# Side-chain swaps in a minibinder against a Cytophaga ATP-binding protein

The target, an ATP-binding protein from Cytophaga: MNNKIKIVRDPQNLKAVRDFVSTTLQGMSIPDPEINMMVLAVDEVCANRMLHNPLDPQDKNNNNIELEINNNNHLTFLIRDTGDLYDINKHEEPDIHKLIAEKRKGGIGLMLVKKIMDSIEISRSEPYTVLLLHKTLKLV

The starting design, a 91-residue minibinder: EHSEILFAFALKFLDKTFGDVDDDVFDVILEVFEKASGGGDGSFFDDFDIEKFFKELAKKLGGEFPFDKDDLKKVLRQTQSSFEYFVEEQQ

Predicted complex (target, then binder):
């Protein structure tokens, strides 16, 4: 089965990302509530990459996000693109009440990603920025 | 903290299903959800009354819903199950 997807960094493609994650994890006997949380987390990270790395019409070959899913004793989501390094781990979040007050416009999704995932690794491997999201399935 | 995480899950799952709903209607859904979930002792799945939720929502929206009621029920169930799973994993 294909465990990789490549999409253009356009928010219109987030549905394809969500469907890919959902379908792939359903094939791994992961409970629906866990799948829903993984879909939410990966969707939010991809949306964040799109927000901070808008399409470059002058360089159409570098407007993609690549996502790879592996399950070797724990789930790993590899997300890479040619955008700039942006370390969501180093970004201090405002108080959760402030995030809630900002509703749809706030960074509450990134706060959830940090709560859902066991760890997030962010690195540079030229020409790519690489994010690795790690989750150990404790209830399986 | 758990009530805030529950609200965060609700907000994100609602946004995915009702992204095309007017901000005013979306805000009302969130307001009613926050009140319905915040009234419990921190246990969403023990105290959430879906009948009370829809009764209060209908009152604030003037009796008719500009969305599919079943879609909202599904989002609420999704929110509940994901939150319950998240809390269980923390133990």

The site was mostly helical. Binder helix 1 lay across a hydrophobic patch formed by target Met37, Leu40, Leu112 and Ile116, beside the acidic Asp43 and Glu44. Helix 2 faced a basic stretch around target Lys103, while helix 4 reached target Pro33, Met37 and Leu139.

All structures and outcomes here were computed by a prediction model, and none was measured in a laboratory. Each step applied its swaps to the best design so far, called the parent, and was compared with it.

## Step 1

F7D, F13M and Y85N together gave a large predicted loss. In the parent, Phe7 had rested on target Ile100, Phe13 on target Asn36 and Leu40, and Tyr85 on the target surface around Pro33. The variant could not be placed reliably, so its contacts were unknown. Removing so much aromatic surface at once was a plausible cause.

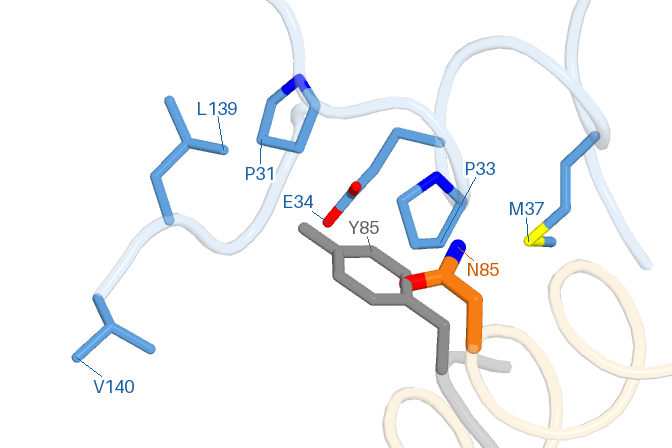
Y85N beside target Pro31, Pro33, Glu34, Met37 and Leu139, with the old side chain gray, the new one orange and target residues blue. Each close-up shows one of several predicted models, with close polar atoms joined by dashes; some don't hold up in repeat predictions, and the text doesn't count them.

## Step 2

E4Q, K16L and S82I were predicted to diminish binding sharply. Binder Gln4 only grazed the target, giving up glutamate's hydrogen bond to His97. Binder Leu16 still touched target Arg18 but lost Leu40 and the salt bridge to Asp43. Ile82 settled against target Pro33 and Met37, apparently too little to offset the thinner packing along binder helix 1.

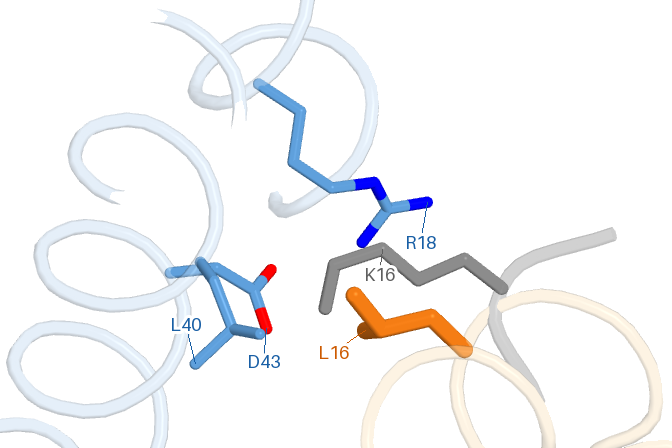
K16L with target Arg18, Leu40 and Asp43.

## Step 3

With Q78Y, E88D and E89D, the modelled interaction got weaker. Binder Tyr78 hardly reached target Asn36, where glutamine had packed. Aspartate is one methylene shorter than glutamate, which may explain why both shortened side chains left target Leu139. Binder Asp89 kept the salt bridge to target Lys135 but sat near the like charge of target Asp118.

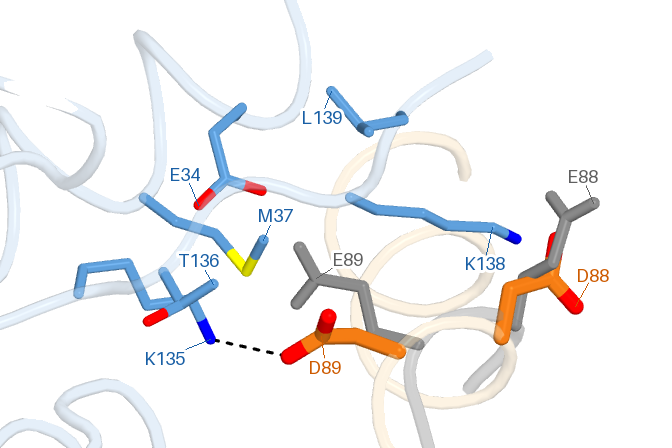
E89D and E88D near target Glu34, Lys135, Lys138 and Leu139.

## Step 4

The variant carrying F9A and S82E was expected to be a much weaker binder. The parent's Phe9 had covered target Met37, Leu40, Leu112 and Ile116, a patch that alanine is too small to fill. Glu82 added a charge where serine had skimmed target Pro33 and Met37. Either could have mattered, and no dependable complex emerged to distinguish them.

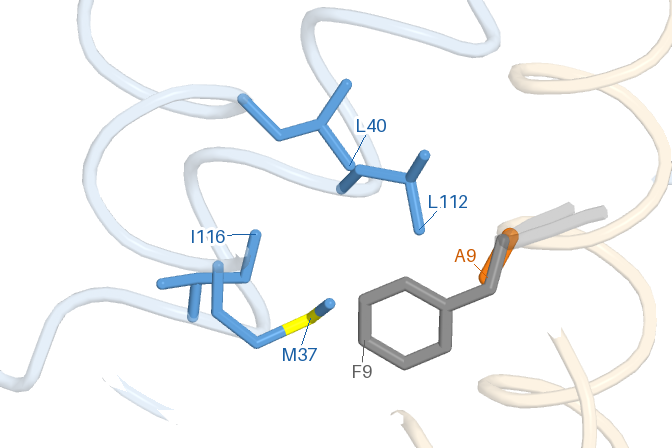
F9A among target Met37, Leu40, Leu112 and Ile116.

## Step 5

For F13K and K16W, the predicted effect was strongly negative. The binder's placement became uncertain, leaving the parent's contacts as the only guide. Lys13 put a charge where a ring had covered target Leu40, and Trp16 put a bulky neutral ring where lysine had paired with target Asp43. Each seemed a poor chemical match for its neighbour.

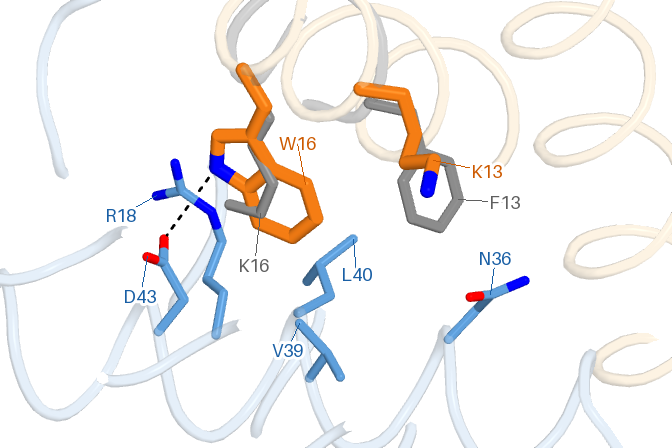
K16W and F13K beside target Arg18, Asn36, Leu40 and Asp43.

## Step 6

L11P, K12H and Y85L made the modelled interaction much weaker. Binder His12 formed a hydrogen bond to target Glu44 in place of lysine's salt bridge and no longer lay against Leu40 or Leu112. The whole binder shifted, with its Leu85 now on target Lys115 and Ile116. Proline lacks the backbone hydrogen that a helix relies on, so Pro11 may also have strained helix 1.

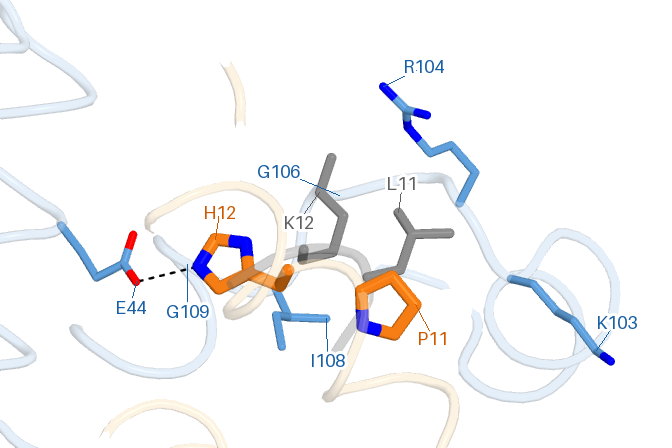
K12H and L11P near target Glu44, Lys103 and Ile108, with the old binder laid onto the new pose.

## Step 7

Combining A8S, F86N and E88D brought a large predicted loss. No reliable arrangement was found for the complex. In the parent, Ala8 had nestled against target Ile108 and Leu112, Phe86 against target Met37 and Lys115, and Glu88 against target Leu139. Serine and asparagine probably suited these largely nonpolar surroundings badly, since burying a polar group without a partner is costly.

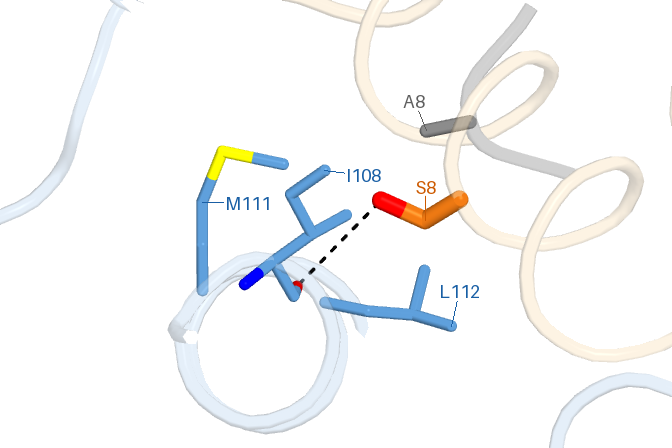
A8S facing target Ile108, Met111 and Leu112.

## Step 8

E4P and K16I were predicted to boost binding, and both swaps were carried forward into the new parent. Binder Pro4 kept contact with target Ile96 but lost the hydrogen bond to His97. Binder Ile16 gave up the salt bridge yet stayed against target Arg18, Leu40 and Asp43, a fuller fit than leucine's in step 2. Elsewhere, target Lys105 gained a salt bridge from binder Asp15 and a hydrogen bond from the backbone of binder Val21.

Proline may have stiffened the loop leading into helix 1, but the local contacts did not clearly explain the gain, and neither swap was tested alone.

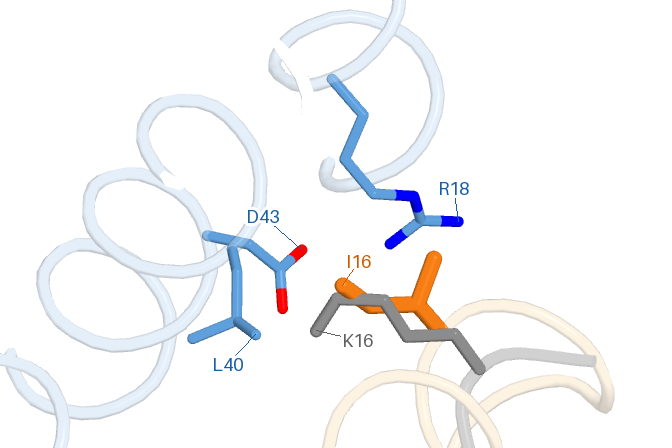
K16I with target Arg18, Leu40 and Asp43.

## Step 9

F86Y and E88K left predicted binding about the same, and the parent was retained. Binder Tyr86 stayed on target Lys115 but left Met37. Binder Lys88 leaned on target Leu139 as glutamate had, suggesting that this contact depended more on side-chain length than on charge.

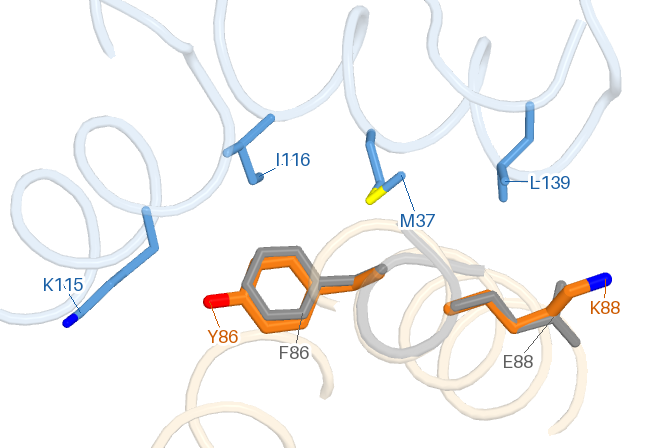
F86Y and E88K beside target Met37, Lys115, Ile116 and Leu139.

## Step 10

The predicted effect of F26Q, Y85V and E89T was roughly neutral, and they were not kept. Binder Gln26 held on to target Lys103 but not Lys105, which gained a salt bridge from binder Asp20. Val85 still covered target Pro33, Glu34 and Met37. Thr89 lost the salt bridge to target Lys135 but also removed a negative charge near target Glu34, so these changes may have cancelled.

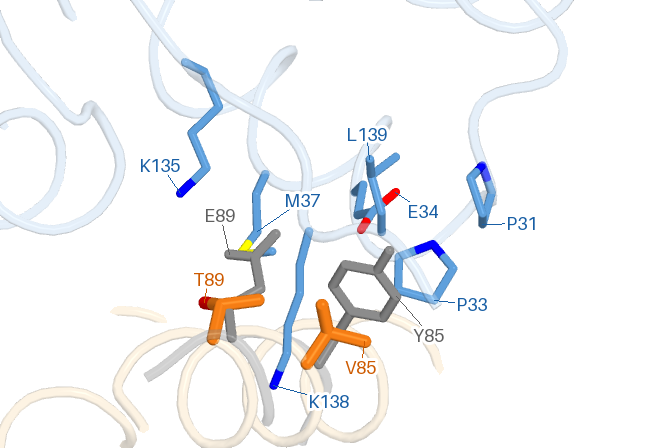
Y85V and E89T near target Pro33, Glu34, Met37, Lys135 and Lys138.

## Step 11

K12R, I16K and E31D produced a predicted gain, and this variant became the parent. Binder Arg12 preserved the salt bridge to target Glu44, added packing against Lys105 and Ile108, and donated a hydrogen bond to the Lys105 backbone. Arginine's broad charged end is well suited to engaging several partners at once.

The restored binder Lys16 now paired with both target Asp43 and Glu44, while binder Asp31 made no lasting contact. A closer match to the acidic patch was the likely reason, although no single swap could be credited.

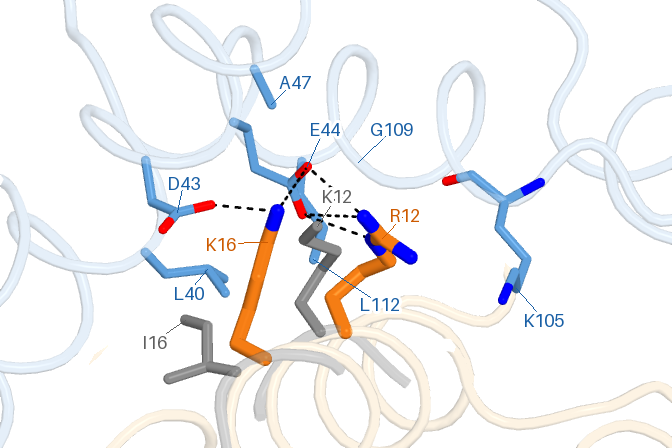
K12R and I16K with target Leu40, Asp43, Glu44, Lys105 and Leu112.

## Step 12

With L30F and Q78I, the design was expected to be a weaker binder. Its Phe30 kept target Ile100 and also reached Lys103. Its Ile78 still lay against target Asn36 but could not supply glutamine's hydrogen bond. Losing that polar pairing may have outweighed the extra packing, in line with the loss that accompanied Q78Y in step 3.

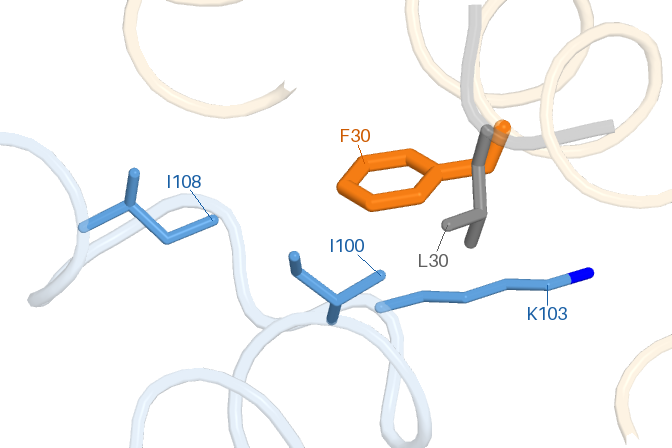
L30F near target Ile100, Lys103 and Ile108, with the old binder superimposed on the new pose.

## Step 13

D15E, Y85V and F86L were predicted to diminish binding. Binder Glu15 maintained the salt bridge to target Lys105, and Leu86 still met target Met37 and Lys115. Val85 fell short of target Pro31 and Leu139, and binder Leu11 slipped off target Ile108. Since Y85V had been tolerated alongside other swaps in step 10, the contacts offered no clear culprit.

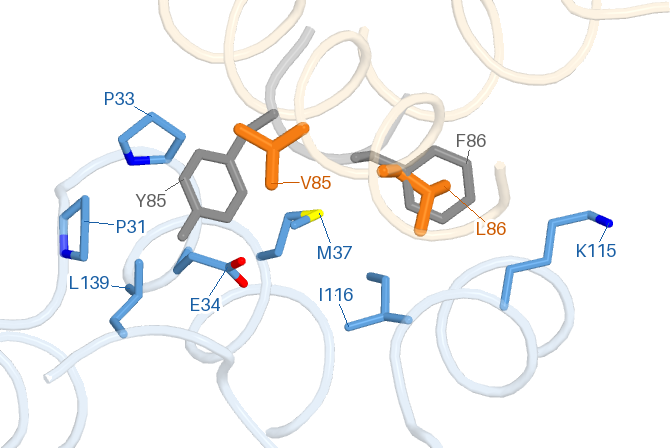
Y85V and F86L beside target Pro31, Pro33, Met37, Lys115 and Leu139.

## Step 14

After F13L, K16H and F26L, the modelled interaction got far weaker. Binder Leu13 retained target Leu40 but lost Asn36. Histidine is mostly uncharged, and His16 offered a hydrogen bond to target Asp43 in place of lysine's salt bridges. Binder Leu26 left target Ile100 and Ile108, and binder Arg12 also lost packing. Several weakened contacts probably added up.

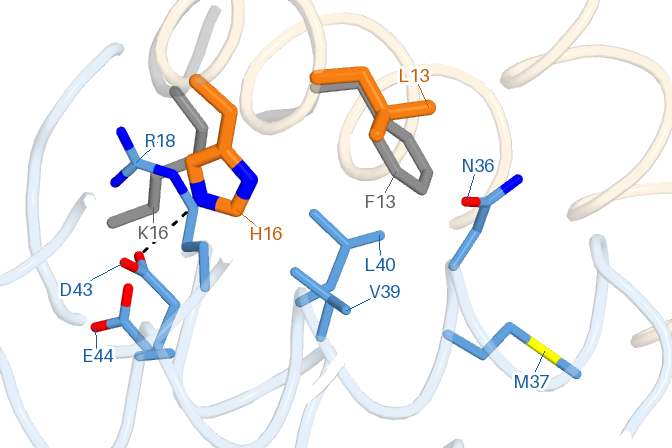
K16H and F13L with target Arg18, Asn36, Leu40, Asp43 and Glu44.

## Step 15

F13V, E88D and E89R led to a large predicted loss. Binder Val13 had no stable contact with the target, and neighbouring Arg12 came away from target Leu40. Asp88 only brushed target Lys138. Arg89 paired with target Glu34 but approached Lys135, trading one repulsion for another. The loss of packing on target Leu40 was a plausible contributor.

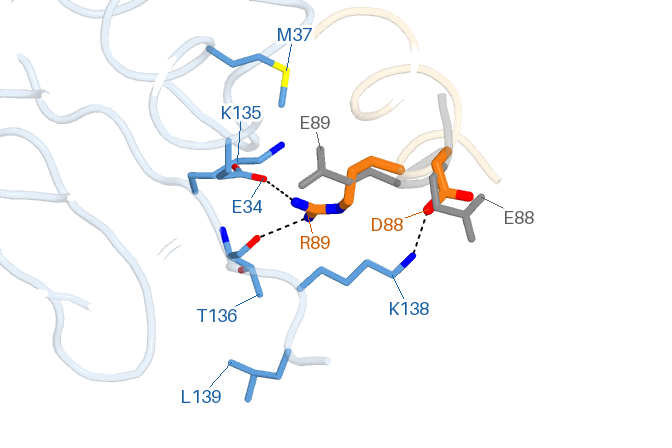
E89R and E88D near target Glu34, Lys135, Thr136 and Lys138.

## Step 16

L11I, R12F and F86A had a strongly negative predicted effect. Binder Phe12 still lay on target Leu40 and Leu112, but it could form neither the salt bridge to Glu44 nor the hydrogen bond to the Lys105 backbone. Ile11 scarcely met target Lys105 and Ile108, and Ala86 only skimmed target Met37. Both polar and hydrophobic losses probably counted.

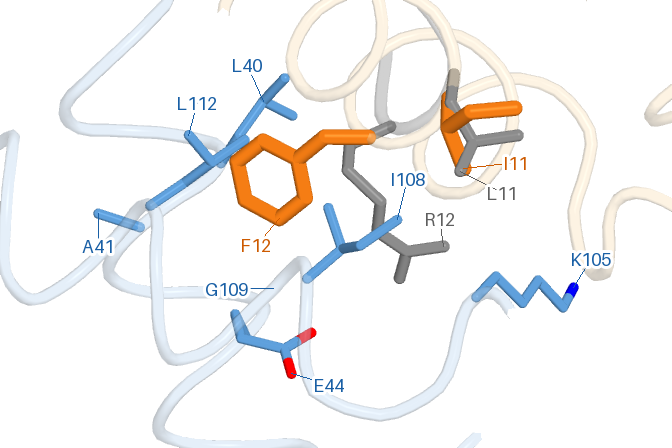
R12F and L11I among target Leu40, Glu44, Lys105, Ile108 and Leu112.

## Step 17

F26W, D27Q and E89K were predicted to diminish binding greatly. Binder Trp26 lay against target Arg104 and Lys105 and left Ile100 and Ile108, perhaps because its larger ring did not fit there. Neutral Gln27 replaced the salt bridge to target Lys103 with a hydrogen bond to that residue's backbone. Binder Lys89 lost target Lys135 and Leu139, touching Lys138 instead.

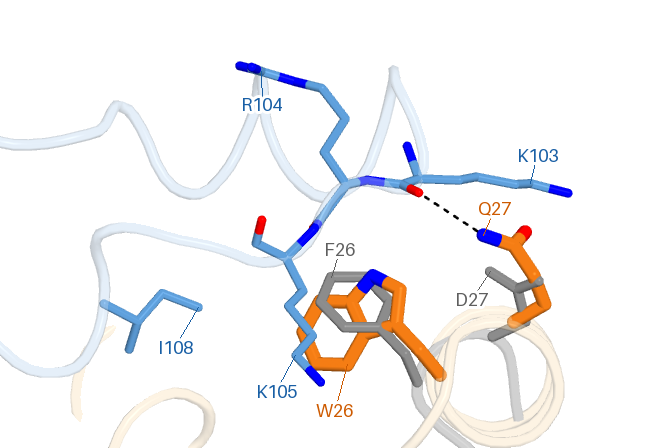
F26W and D27Q near target Lys103, Arg104, Lys105 and Ile108, with the old binder laid onto the new pose.

## Step 18

E34I and F86Y yielded what was expected to be a weaker binder. Its Ile34 made a new contact with target Ile100, while Tyr86 again left target Met37. Binder Val21 lost its backbone hydrogen bond to target Lys105, and binder Phe26 lost target Lys103. Because F86Y had been tolerated in step 9, a disturbance around helix 2 seemed possible, though that step had a different parent and partner swap.

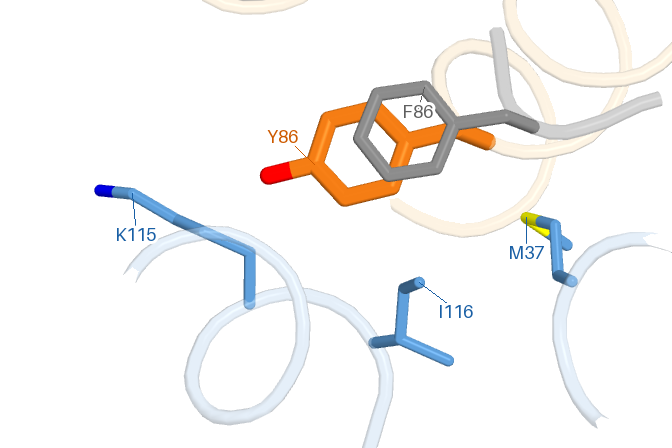
F86Y beside target Met37, Lys115 and Ile116.

## Step 19

F9R, D15E and K16R gave a large predicted loss, and the binder could not be positioned with confidence. Its Glu15 and Arg16 conserved the charges that had paired with the target. Arg9, however, introduced a charge where phenylalanine had sat among target Met37, Leu112 and Ile116, making it the likeliest cause, though an unproven one.

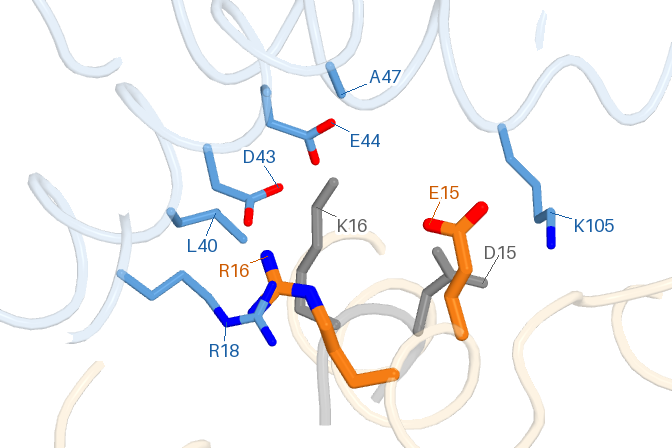
K16R and D15E near target Asp43, Glu44 and Lys105, with the variant laid onto the earlier design's pose.

## The resulting design

The best design overall came from step 11: EHSPILFAFALRFLDKTFGDVDDDVFDVILDVFEKASGGGDGSFFDDFDIEKFFKELAKKLGGEFPFDKDDLKKVLRQTQSSFEYFVEEQQ

It differed from the start by E4P, K12R and E31D, since position 16 had returned to lysine. Its interface was modelled with confidence, and it was expected to be a much stronger binder than the starting design.

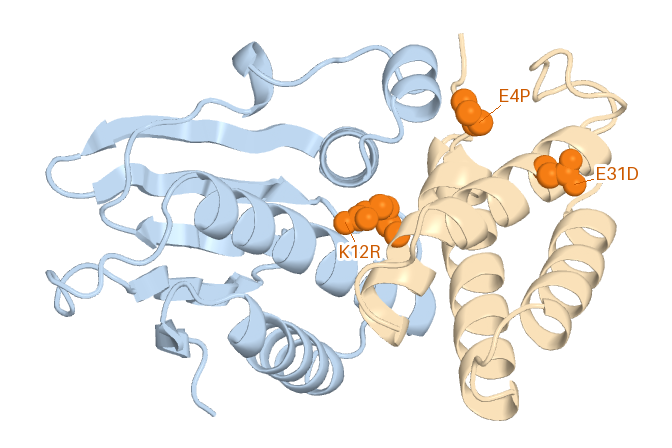
The whole final complex, with the target pale blue, the binder pale orange and side chains that differ from the start as orange spheres.

## What this target wants from a binder

The predictions favored a helix 1 that combined hydrophobic packing with positive charge. Binder Phe9 covered target Met37, Leu112 and Ile116, and binder Phe13 covered target Asn36 and Leu40. Beside them, Arg12 and Lys16 met the target's acidic Asp43 and Glu44 patch, although isoleucine was also accommodated at position 16. Proline was part of a predicted gain at loop position 4.

On the flanks, the favored design placed Asp15 and Asp27 opposite target Lys105 and Lys103, Phe26 against target Ile100 and Ile108, and Gln78 in a hydrogen bond with target Asn36. Binder Tyr85 and Phe86 covered the area around target Met37. There was some latitude here: Gln26, Val85 and Thr89 were tolerated together in the binder, as were Tyr86 and Lys88.

Because swaps always came in groups, the cautions remained inferences. Every variant that replaced binder Phe9 or Phe13 suffered a large predicted loss. The predictions also disfavored combinations that removed the charge at binder position 12, the hydrogen bond at 78 or the aromatic ring at 86, shortened Glu88, or put proline inside helix 1.